# An antibody Fv on an oxidoreductase-like domain: the interface, mutation by mutation

## The surface under the binder

The surface that the binder covers combines helix faces with the loops between them. It offers acidic side chains, a few basic ones, a proline-bearing loop and a stretch of exposed backbone. The target is an oxidoreductase-like domain-containing protein from Gammaproteobacteria, and the binder is an antibody Fv, with one VH and one VL domain. Every structure and every effect on binding described here comes from a prediction model's view of the interface; nothing was measured.

Target sequence: MKPDVRIAMQQFIDQARETFPFGRPEAEVCNGPCDGCSMKLLAFLETELDDWESRIASGDRPGLAEFSRLMRTSRKIARVLHRGGLMDALPDR

Starting Fv, VH then VL: VH: EVKLQESGPSLVKPSQTLSLTCSVTGDSVTRGVWSWIRQFPGNRLEYMGFVNYNGGPYYNPSLKSRISITRDTSKNQYYLDLNSVTTEDTAVYYCANTYKGYWGQGTTVTVSS VL: DIELTQSPATLSVTPGNSVSISCRASQSVTSKYGRSFLFWYQQKSHESPRLLIKYATTLQSGIPSRFSGSGSGTDFTLSINSVETEDLAVYFCQQRLQLPYTFGGGTKLEIK

A model of the two together, with the target as the first chain:
């Protein structure tokens, strides 16, 4: 039986909220010569996750391409933050 | 394994500047958040500030006019400077990696005439 | 600043018994997503603090499972089940939701 894509996406959202440094003070994340870059990436991802959670809760069914795009975007942001030492690496899959 | 080691004077006279070095091995000071925390006689802990992976500092407002935290990426070290010390600055000073939860052993600094 | 109040200040316990240590925050240390930025440390005599519990409930790697954390918002508890003599230490809570980060005053665990 194939998993429901809404359940799978909600699980991904929950995992991302535990892994990404949401809620960390701005001074830790991006307060220096290269400021704004990591905060913009985190703000964008936070908005995307919140938007999808709201849509799923209202009954929307994401397409596989939309889900794959969210995962790919999240992994790109995770690599930037991991290079800065702000989070652990995410698995490539 | 990440190791942090504090170094500097153990005795400083009032009105002088307290200067400490944290030497880091096993990780780079260009990654994460690198903190100074002190512990007063009687166990009370105070978060002093940090320098982050971009070189951006944060200072506890209670110390804002007296504290500076800087780094040297070529030596993989970061520093605490605390100006105009008084006997109330007598404490054990720790460097710590806030993101990884690692602490140095601490160095006791006594401010006395 | 978020003030953290620990109670009791001192505990005495016989090995094998269980204890609980309270940390109360002057305002919520829980984020809008429900994650509590509350951390627990153990400090043995003449040592630096050691991280025990992350985000109120998550056991740090290498820490014995007899340690556990609970709570949310403003009220948090560190529990030690079946205390061992090596657990003689001072225990601190710390919040990392809002700068400056702050620590509780500590709870000294004594072994009878």
């Amino acid at each position: 039986m194939k998993p429901d894509v809404r359940i799978a996406m909600q699980q991904f959202i929950d995992q991302a909220r535990e892994t990404f440094p949401f809620g960390r003070p701005e001074a830790e994340v991006c307060n220096g010569p290269c400021d704004g870059c990591s905060m913009k990436l985190l703000a964008f991802l936070e908005t995307e996750l919140d938007d999808w959670e709201s849509r799923i809760a209202s009954g929307d069914r994401p397409g596989l391409a939309e889900f794959s795009r969210l995962m790919r975007t999240s992994r790109k942001i995770a690599r930037v933050l991991h290079r800065g030492g702000l989070m652990d690496a995410l698995p490539d899959r | 394994e990440v190791k942090l080691q504090e170094s500097g004077p153990s005795l400083v006279k009032p009105s002088q500047t307290l200067s400490l070095t944290c030497s880091v091995t096993g990780d780079s000071v260009t990654r994460g958040v690198w903190s100074w925390i002190r512990q007063f006689p009687g166990n009370r802990l105070e978060y002093m500030g940090f320098v982050n992976y971009n070189g951006g500092p944060y200072y506890n407002p209670s110390l804002k006019s007296r504290i500076s935290i800087t780094r040297d990426t070529s030596k993989n070290q970061y520093y605490l400077d605390l100006n105009s010390v008084t006997t109330e600055d007598t404490a054990v000073y720790y460097c710590a990696n806030t993101y990884k939860g690692y602490w140095g052993q601490g160095t006791t600094v006594t401010v006395s005439s | 600043d978020i003030e953290l109040t620990q109670s009791p200040a001192t505990l005495s316990v016989t090995p094998g018994n269980s204890v609980s240590i309270s940390c109360r925050a002057s305002q919520s240390v829980t984020s809008k997503y429900g994650r509590s930025f509350l951390f627990w440390y153990q400090q043995k005599s003449h040592e630096s603090p050691r991280l025990l519990i992350k985000y109120a409930t998550t056991l740090q790697s290498g820490i014995p499972s007899r340690f556990s954390g609970s709570g949310s918002g403003t009220d948090f508890t560190l529990s030690i089940n079946s205390v061992e003599t090596e657990d003689l230490a001072v225990y601190f809570c710390q919040q990392r939701l809002q700068l400056p980060y702050t620590f509780g005053g500590g709870t000294k665990l004594e072994i009878k």

Residues are numbered sequentially along each chain, not by an antibody scheme. In the starting model, VH lies over the target's A27 to N31 and H82 to L86. There F50 and Y53 in CDR-H2 supply aromatic packing, while N52 hydrogen-bonds to the backbone of A27. VL covers R17, E18 and the F20 to P25 loop, and reaches the acidic pair E46 and D50 through K32 and Y33 in CDR-L1. This design is the first template.

## The CDR-H3 tyrosine and its surroundings

The first variant carries F50H and Y99L in VH with R35F in VL. The combination is predicted to destabilize the complex strongly. In the template, VH Y99 packs on the target's R24, L86 and M87 and hydrogen-bonds to the backbone of D88, F50 packs on A27 and E28, and VL R35 bonds to the backbone of E18. The model cannot place the variant reliably, so its new contacts are unknown. Leucine and phenylalanine cannot form the side-chain hydrogen bonds of the residues they replace, which may contribute.

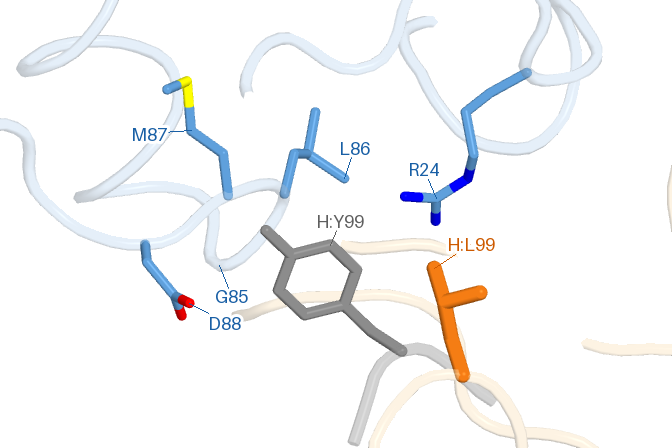
Close-up of VH Y99L laid onto the template's pose, with the old side chain gray, the new one orange, and target residues R24, G85, L86, M87 and D88 blue. Here and below, any dashes link polar atoms that lie close in one sampled model; some don't hold up in repeat predictions, and the text doesn't count them.

The next variant joins G32R and Y99I in VH to R35F in VL. It is predicted to be far less sticky toward the target than the template. VH G32, in CDR-H1, makes a backbone-to-backbone hydrogen bond with the target's G84, a spot where a long arginine may not fit. Isoleucine at 99 also gives up tyrosine's ring and hydroxyl. Again there is no dependable pose, and the three mutations cannot be told apart.

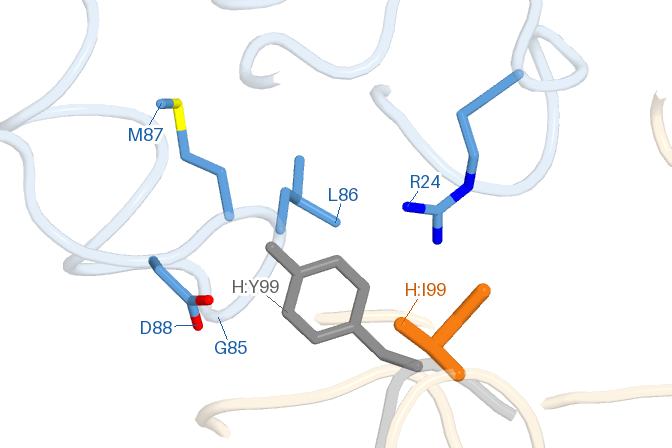
Close-up of VH Y99I laid onto the template's pose, with target residues R24, G85, L86, M87 and D88.

Another variant has F50I and N52R in VH and L99W in VL. The prediction is a large loss of affinity. The template's F50 packs on A27 and E28, N52 hydrogen-bonds to the backbone of A27, and VL L99 packs on P25. The variant's own contacts cannot be read with confidence. One possible reason is size, since arginine and tryptophan are both much bulkier than the residues they replace.

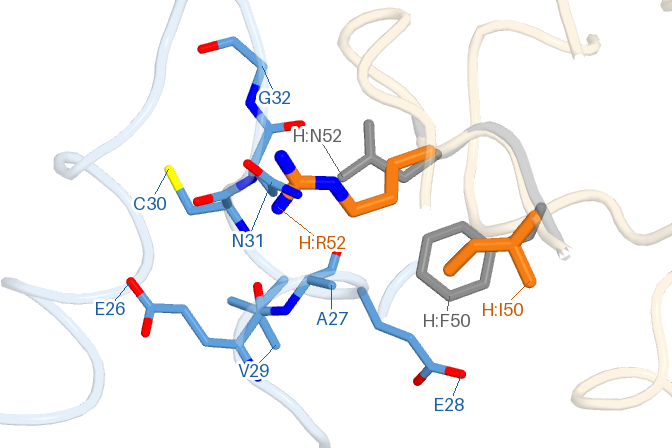
Close-up of VH N52R and F50I laid onto the template's pose, with target residues E26 to G32.

T98N and Y99S in VH are then combined with Y33R in VL. As far as binding the target goes, this variant is predicted to be detrimental, though less drastically than the ones before it. VH residue 98 has no steady target contact with either side chain. Serine at 99 only grazes R24. VL Y33 packs on R17 and hydrogen-bonds to E46 and D50; R33 forms salt bridges with both acids but sits near R17, and neighboring K32 loses its salt bridge with E46. Repulsion from R17 may offset some of what the new charge gains.

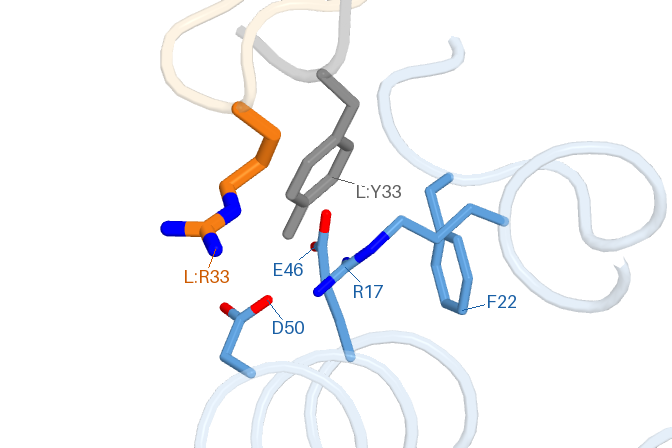
Close-up of VL Y33R, with target residues R17, F22, E46 and D50.

## The CDR-H2 tip and the CDR-H1 arginine

The next variant pairs N54Q in VH with L97T in VL. This form is predicted to grip the target more tightly, and it becomes the template. VH N54 has only slight contact with V29, whereas Q54 hydrogen-bonds to N31 through its backbone and to the backbone of N31 through its side chain. Glutamine's longer amide side chain may explain the extra reach. VL residue 97 has only marginal contacts before and after, although its share was not tested separately.

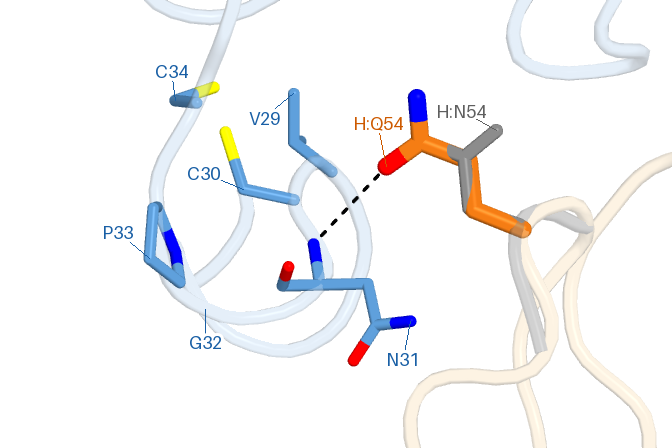
Close-up of VH N54Q, with target residues V29 to C34.

On this template, R31D and G55P are introduced together in VH. They are predicted to destabilize the complex strongly. R31, in CDR-H1, packs on the target's G84 and G85, while G55 has only a slight contact with N31. No trustworthy pose emerges for the variant. Aspartate is shorter than arginine and opposite in charge, so it probably cannot replace that packing, but proline's rigidity at 55 could matter too.

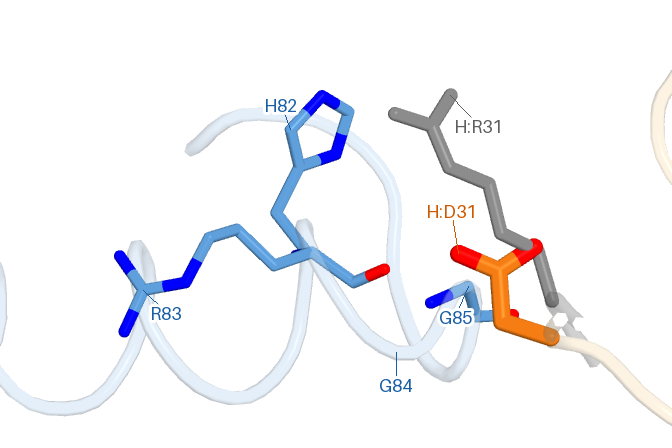
Close-up of VH R31D laid onto the template's pose, with target residues H82, R83, G84 and G85.

## The VL side, around R24 and G23

Three VL mutations come next: S31K and R35K in CDR-L1, and R96E in CDR-L3. Together they are predicted to make the binder stickier toward the target, and all three join N54Q and L97T in the template. K31 gains a hydrogen bond to the backbone of G23. K35 loses R35's bond to the backbone of E18 and keeps only light contacts. E96 forms a salt bridge with R24, where R96 had no steady contact, despite lying close to the like-charged E28. The opposite charges at 96 and R24 are a plausible source of the gain, but the three mutations were not separated.

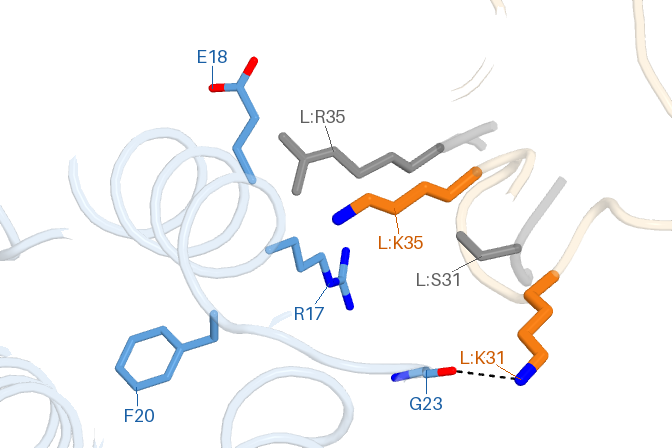
Close-up of VL R35K and S31K, with target residues R17, E18, F20 and G23.

The following variant holds F50W and Y99R in VH and E96Y in VL. The predicted outcome is a large loss of affinity. W50 keeps the packing on A27 and E28. In the current template Y99 hydrogen-bonds to E28 and packs on E28 and L86; R99 forms a salt bridge with E28 but comes close to R24. Y96 has no steady contact, so the salt bridge with R24 is gone, along with R24 contacts from VL F37 and Y101. Weaker engagement of R24 is a likely contributor.

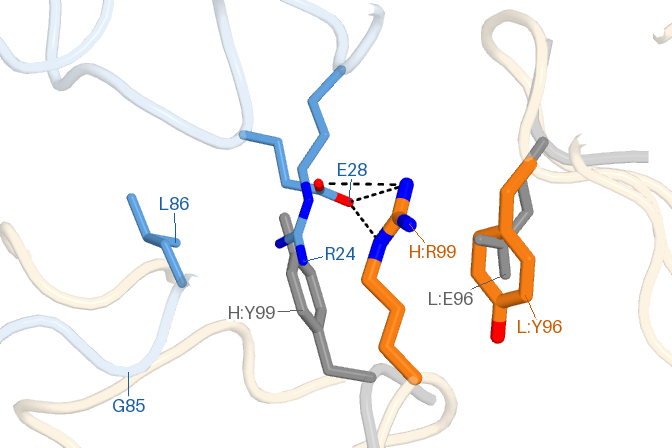
Close-up of VH Y99R and VL E96Y, with target residues R24, E28, G85 and L86.

## The CDR-H2 floor

N52Y in VH is now paired with L99N in VL. For target binding, the pair is predicted to be strongly detrimental. The template's N52 hydrogen-bonds to the backbone of A27, E28 and C30 and packs on E28, while VL L99 packs on P25. The new side chains have no reliable placement. Tyrosine may be too large for the space that asparagine fills, and polar N99 is a poorer match for proline.

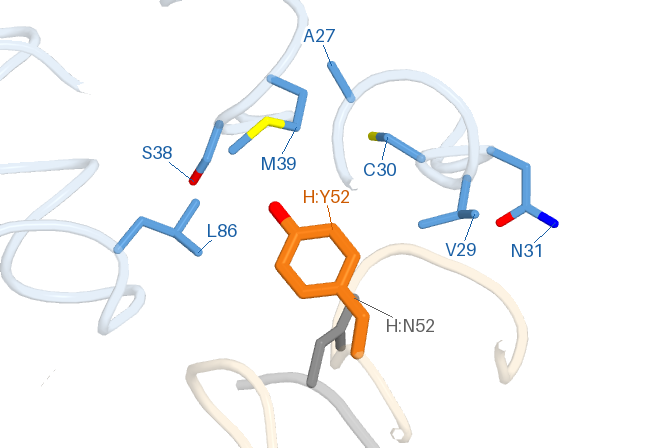
Close-up of VH N52Y, with target residues A27, V29, C30, N31, S38, M39 and L86.

Two VH neighbors change in the next variant, N52K and Y53S. It is predicted to grip the target much less tightly. K52 retains the hydrogen bonds to the backbone of A27 and C30 and the packing on E28. S53 bonds to N31 but gives up Y53's packing on V29, G84 and L86 and its hydrogen bonds to S38 and the backbone of V29. R31 and Q54 also lose contacts. Serine is probably too small to replace tyrosine, though the pair was tested only together.

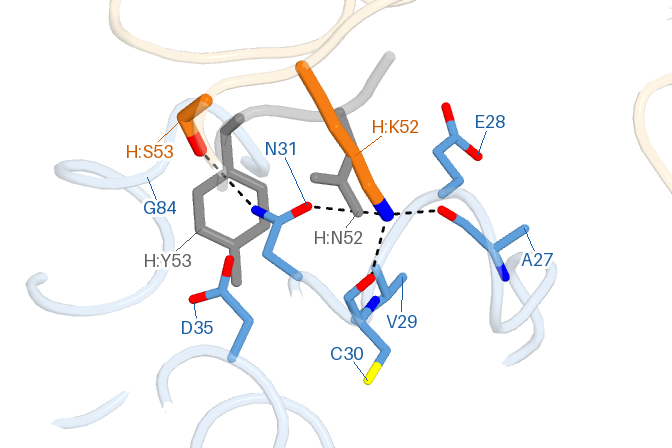
Close-up of VH N52K and Y53S, with target residues A27 to N31, D35 and G84.

G32P and Y53F in VH are combined with Y33W in VL. The model expects this variant to destabilize the complex strongly. F53 still packs on V29 and L86, but without tyrosine's hydroxyl it loses the hydrogen bonds to S38 and the backbone of V29. P32 packs on G85 and L86 yet loses the backbone bond to G84. VL W33 packs more widely than Y33 but keeps its hydrogen bond only to D50. Lost polar contacts may outweigh the added packing.

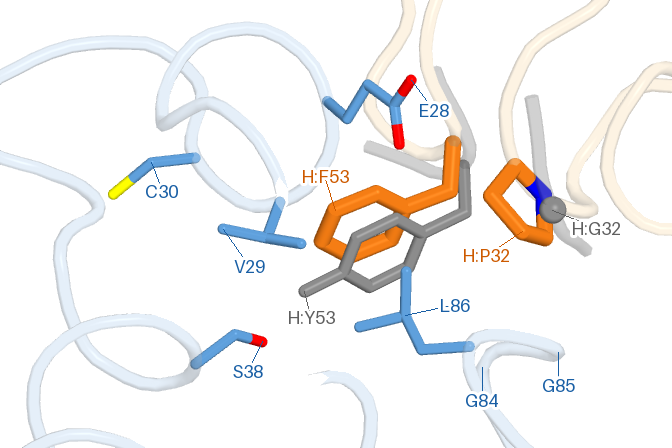
Close-up of VH Y53F and G32P, with target residues E28, V29, C30, S38, G84, G85 and L86.

## Facing E28 and R24

F50E in VH and Y101R in VL form the next variant. It is predicted to be less sticky toward the target, a plain rather than a large drop. E50 replaces packing on A27 and E28 with a like charge beside E28. VL R101 gains a salt bridge with E28 but approaches R24 and loses Y101's packing on P25. New contacts from VH Y58 and VL Y55 do not rescue it. Like charges facing each other at both positions probably count against the pair.

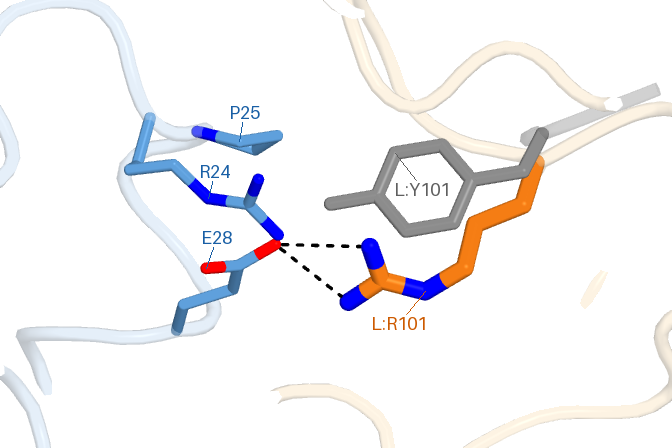
Close-up of VL Y101R, with target residues R24, P25 and E28.

The next variant joins G32L in VH to E96Q in VL. A large loss of affinity is predicted. L32 has no steady contact and the backbone bond to G84 disappears, while R31 loses its bond to the backbone of R83. Q96 still hydrogen-bonds to R24, but being neutral it cannot form the salt bridge. Either change could contribute.

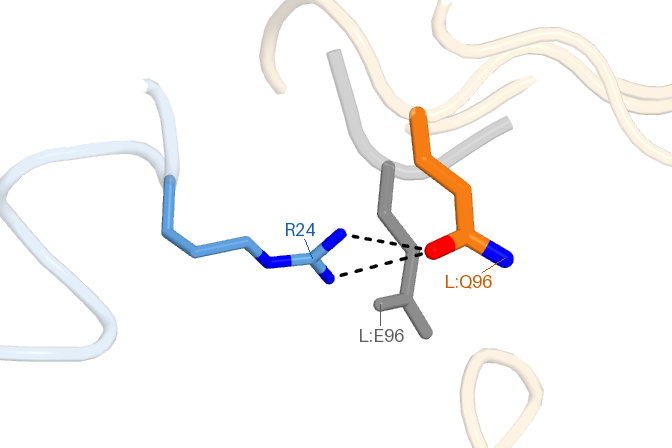
Close-up of VL E96Q, with target residue R24.

F50A in VH is tried with Y101T in VL. For binding, this is predicted to be strongly detrimental. Neither new side chain holds a steady target contact, whereas F50 packs on A27 and E28, and VL Y101 packs on P25 and hydrogen-bonds to R24 and E28. VH Y58 picks up packing on A27, but VL K31 loses its bond to the backbone of G23. The simplest inference is that both replacements are too small.

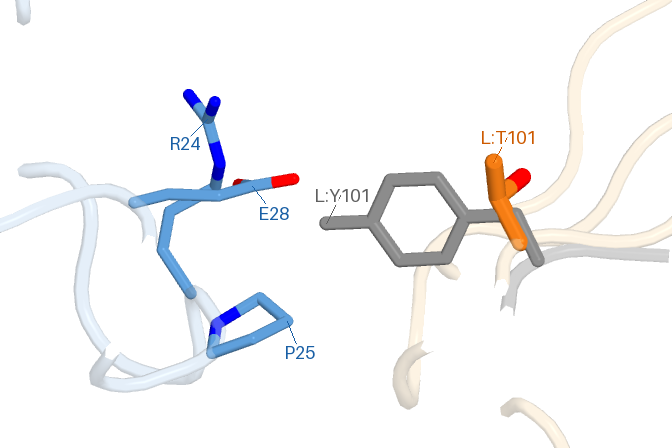
Close-up of VL Y101T, with target residues R24, P25 and E28.

N52G and Y53I in VH make up another variant, predicted to grip the target far less tightly. G52, lacking a side chain, makes only slight contact with N31, and I53 packs on L86 alone. Q54 shifts to the target's G32 and VH G56 bonds to N31, but these gains do not compensate. Loss of polar side-chain groups at both positions is a reasonable explanation.

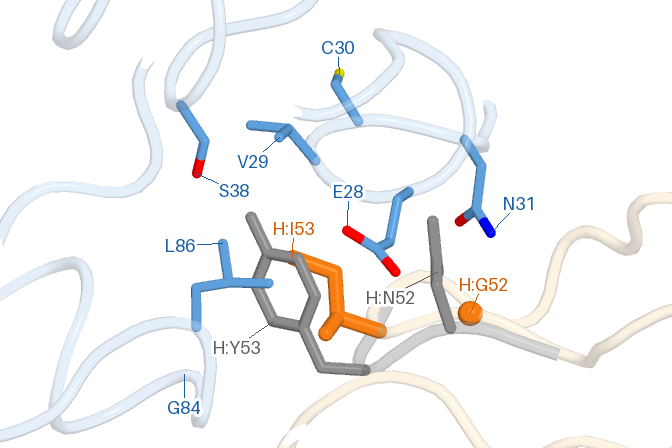
Close-up of VH Y53I and N52G, with target residues E28 to N31, S38, G84 and L86.

## The complete interface

The best design overall is the template set by the VL triple mutation. It carries N54Q in VH and S31K, R35K, R96E and L97T in VL. It is predicted to bind far better than the starting Fv, with moderate confidence in the modeled interface.

Best Fv, VH then VL: VH: EVKLQESGPSLVKPSQTLSLTCSVTGDSVTRGVWSWIRQFPGNRLEYMGFVNYQGGPYYNPSLKSRISITRDTSKNQYYLDLNSVTTEDTAVYYCANTYKGYWGQGTTVTVSS VL: DIELTQSPATLSVTPGNSVSISCRASQSVTKKYGKSFLFWYQQKSHESPRLLIKYATTLQSGIPSRFSGSGSGTDFTLSINSVETEDLAVYFCQQETQLPYTFGGGTKLEIK

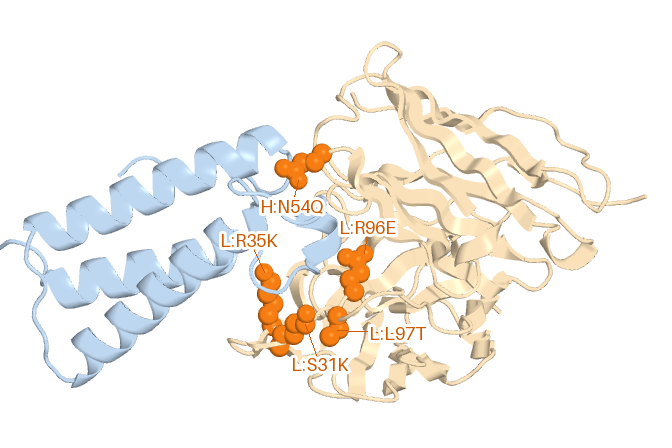
The whole final complex, with the target pale blue, the binder pale orange, and the side chains that differ from the start shown as orange spheres.

## What this target wants from a binder

The predictions favor a VH that combines aromatic packing with hydrogen bonds to exposed backbone. At Y53 the target appears to want both a ring and a hydroxyl: phenylalanine, serine and isoleucine all appear in weaker variants. N52 suits a compact polar side chain that reaches the backbone of A27, E28 and C30. Y99 and F50 are best kept aromatic, although tryptophan at 50 preserved the packing within a losing combination. G32 should stay glycine, since arginine, proline and leucine all accompanied large losses, and glutamine at 54 is favored for reaching N31.

On the VL side, Y33 can address R17, E46 and D50 at once, and Y101 links P25, R24 and E28. An acidic residue at 96 is favored opposite R24, and a lysine at 31 can reach the backbone of G23. What to avoid is a basic side chain crowding R17 or R24, an acid at VH 50 beside E28, and small replacements for the contact-making tyrosines. Because every variant combined mutations, these are preferences to test one at a time, not settled rules.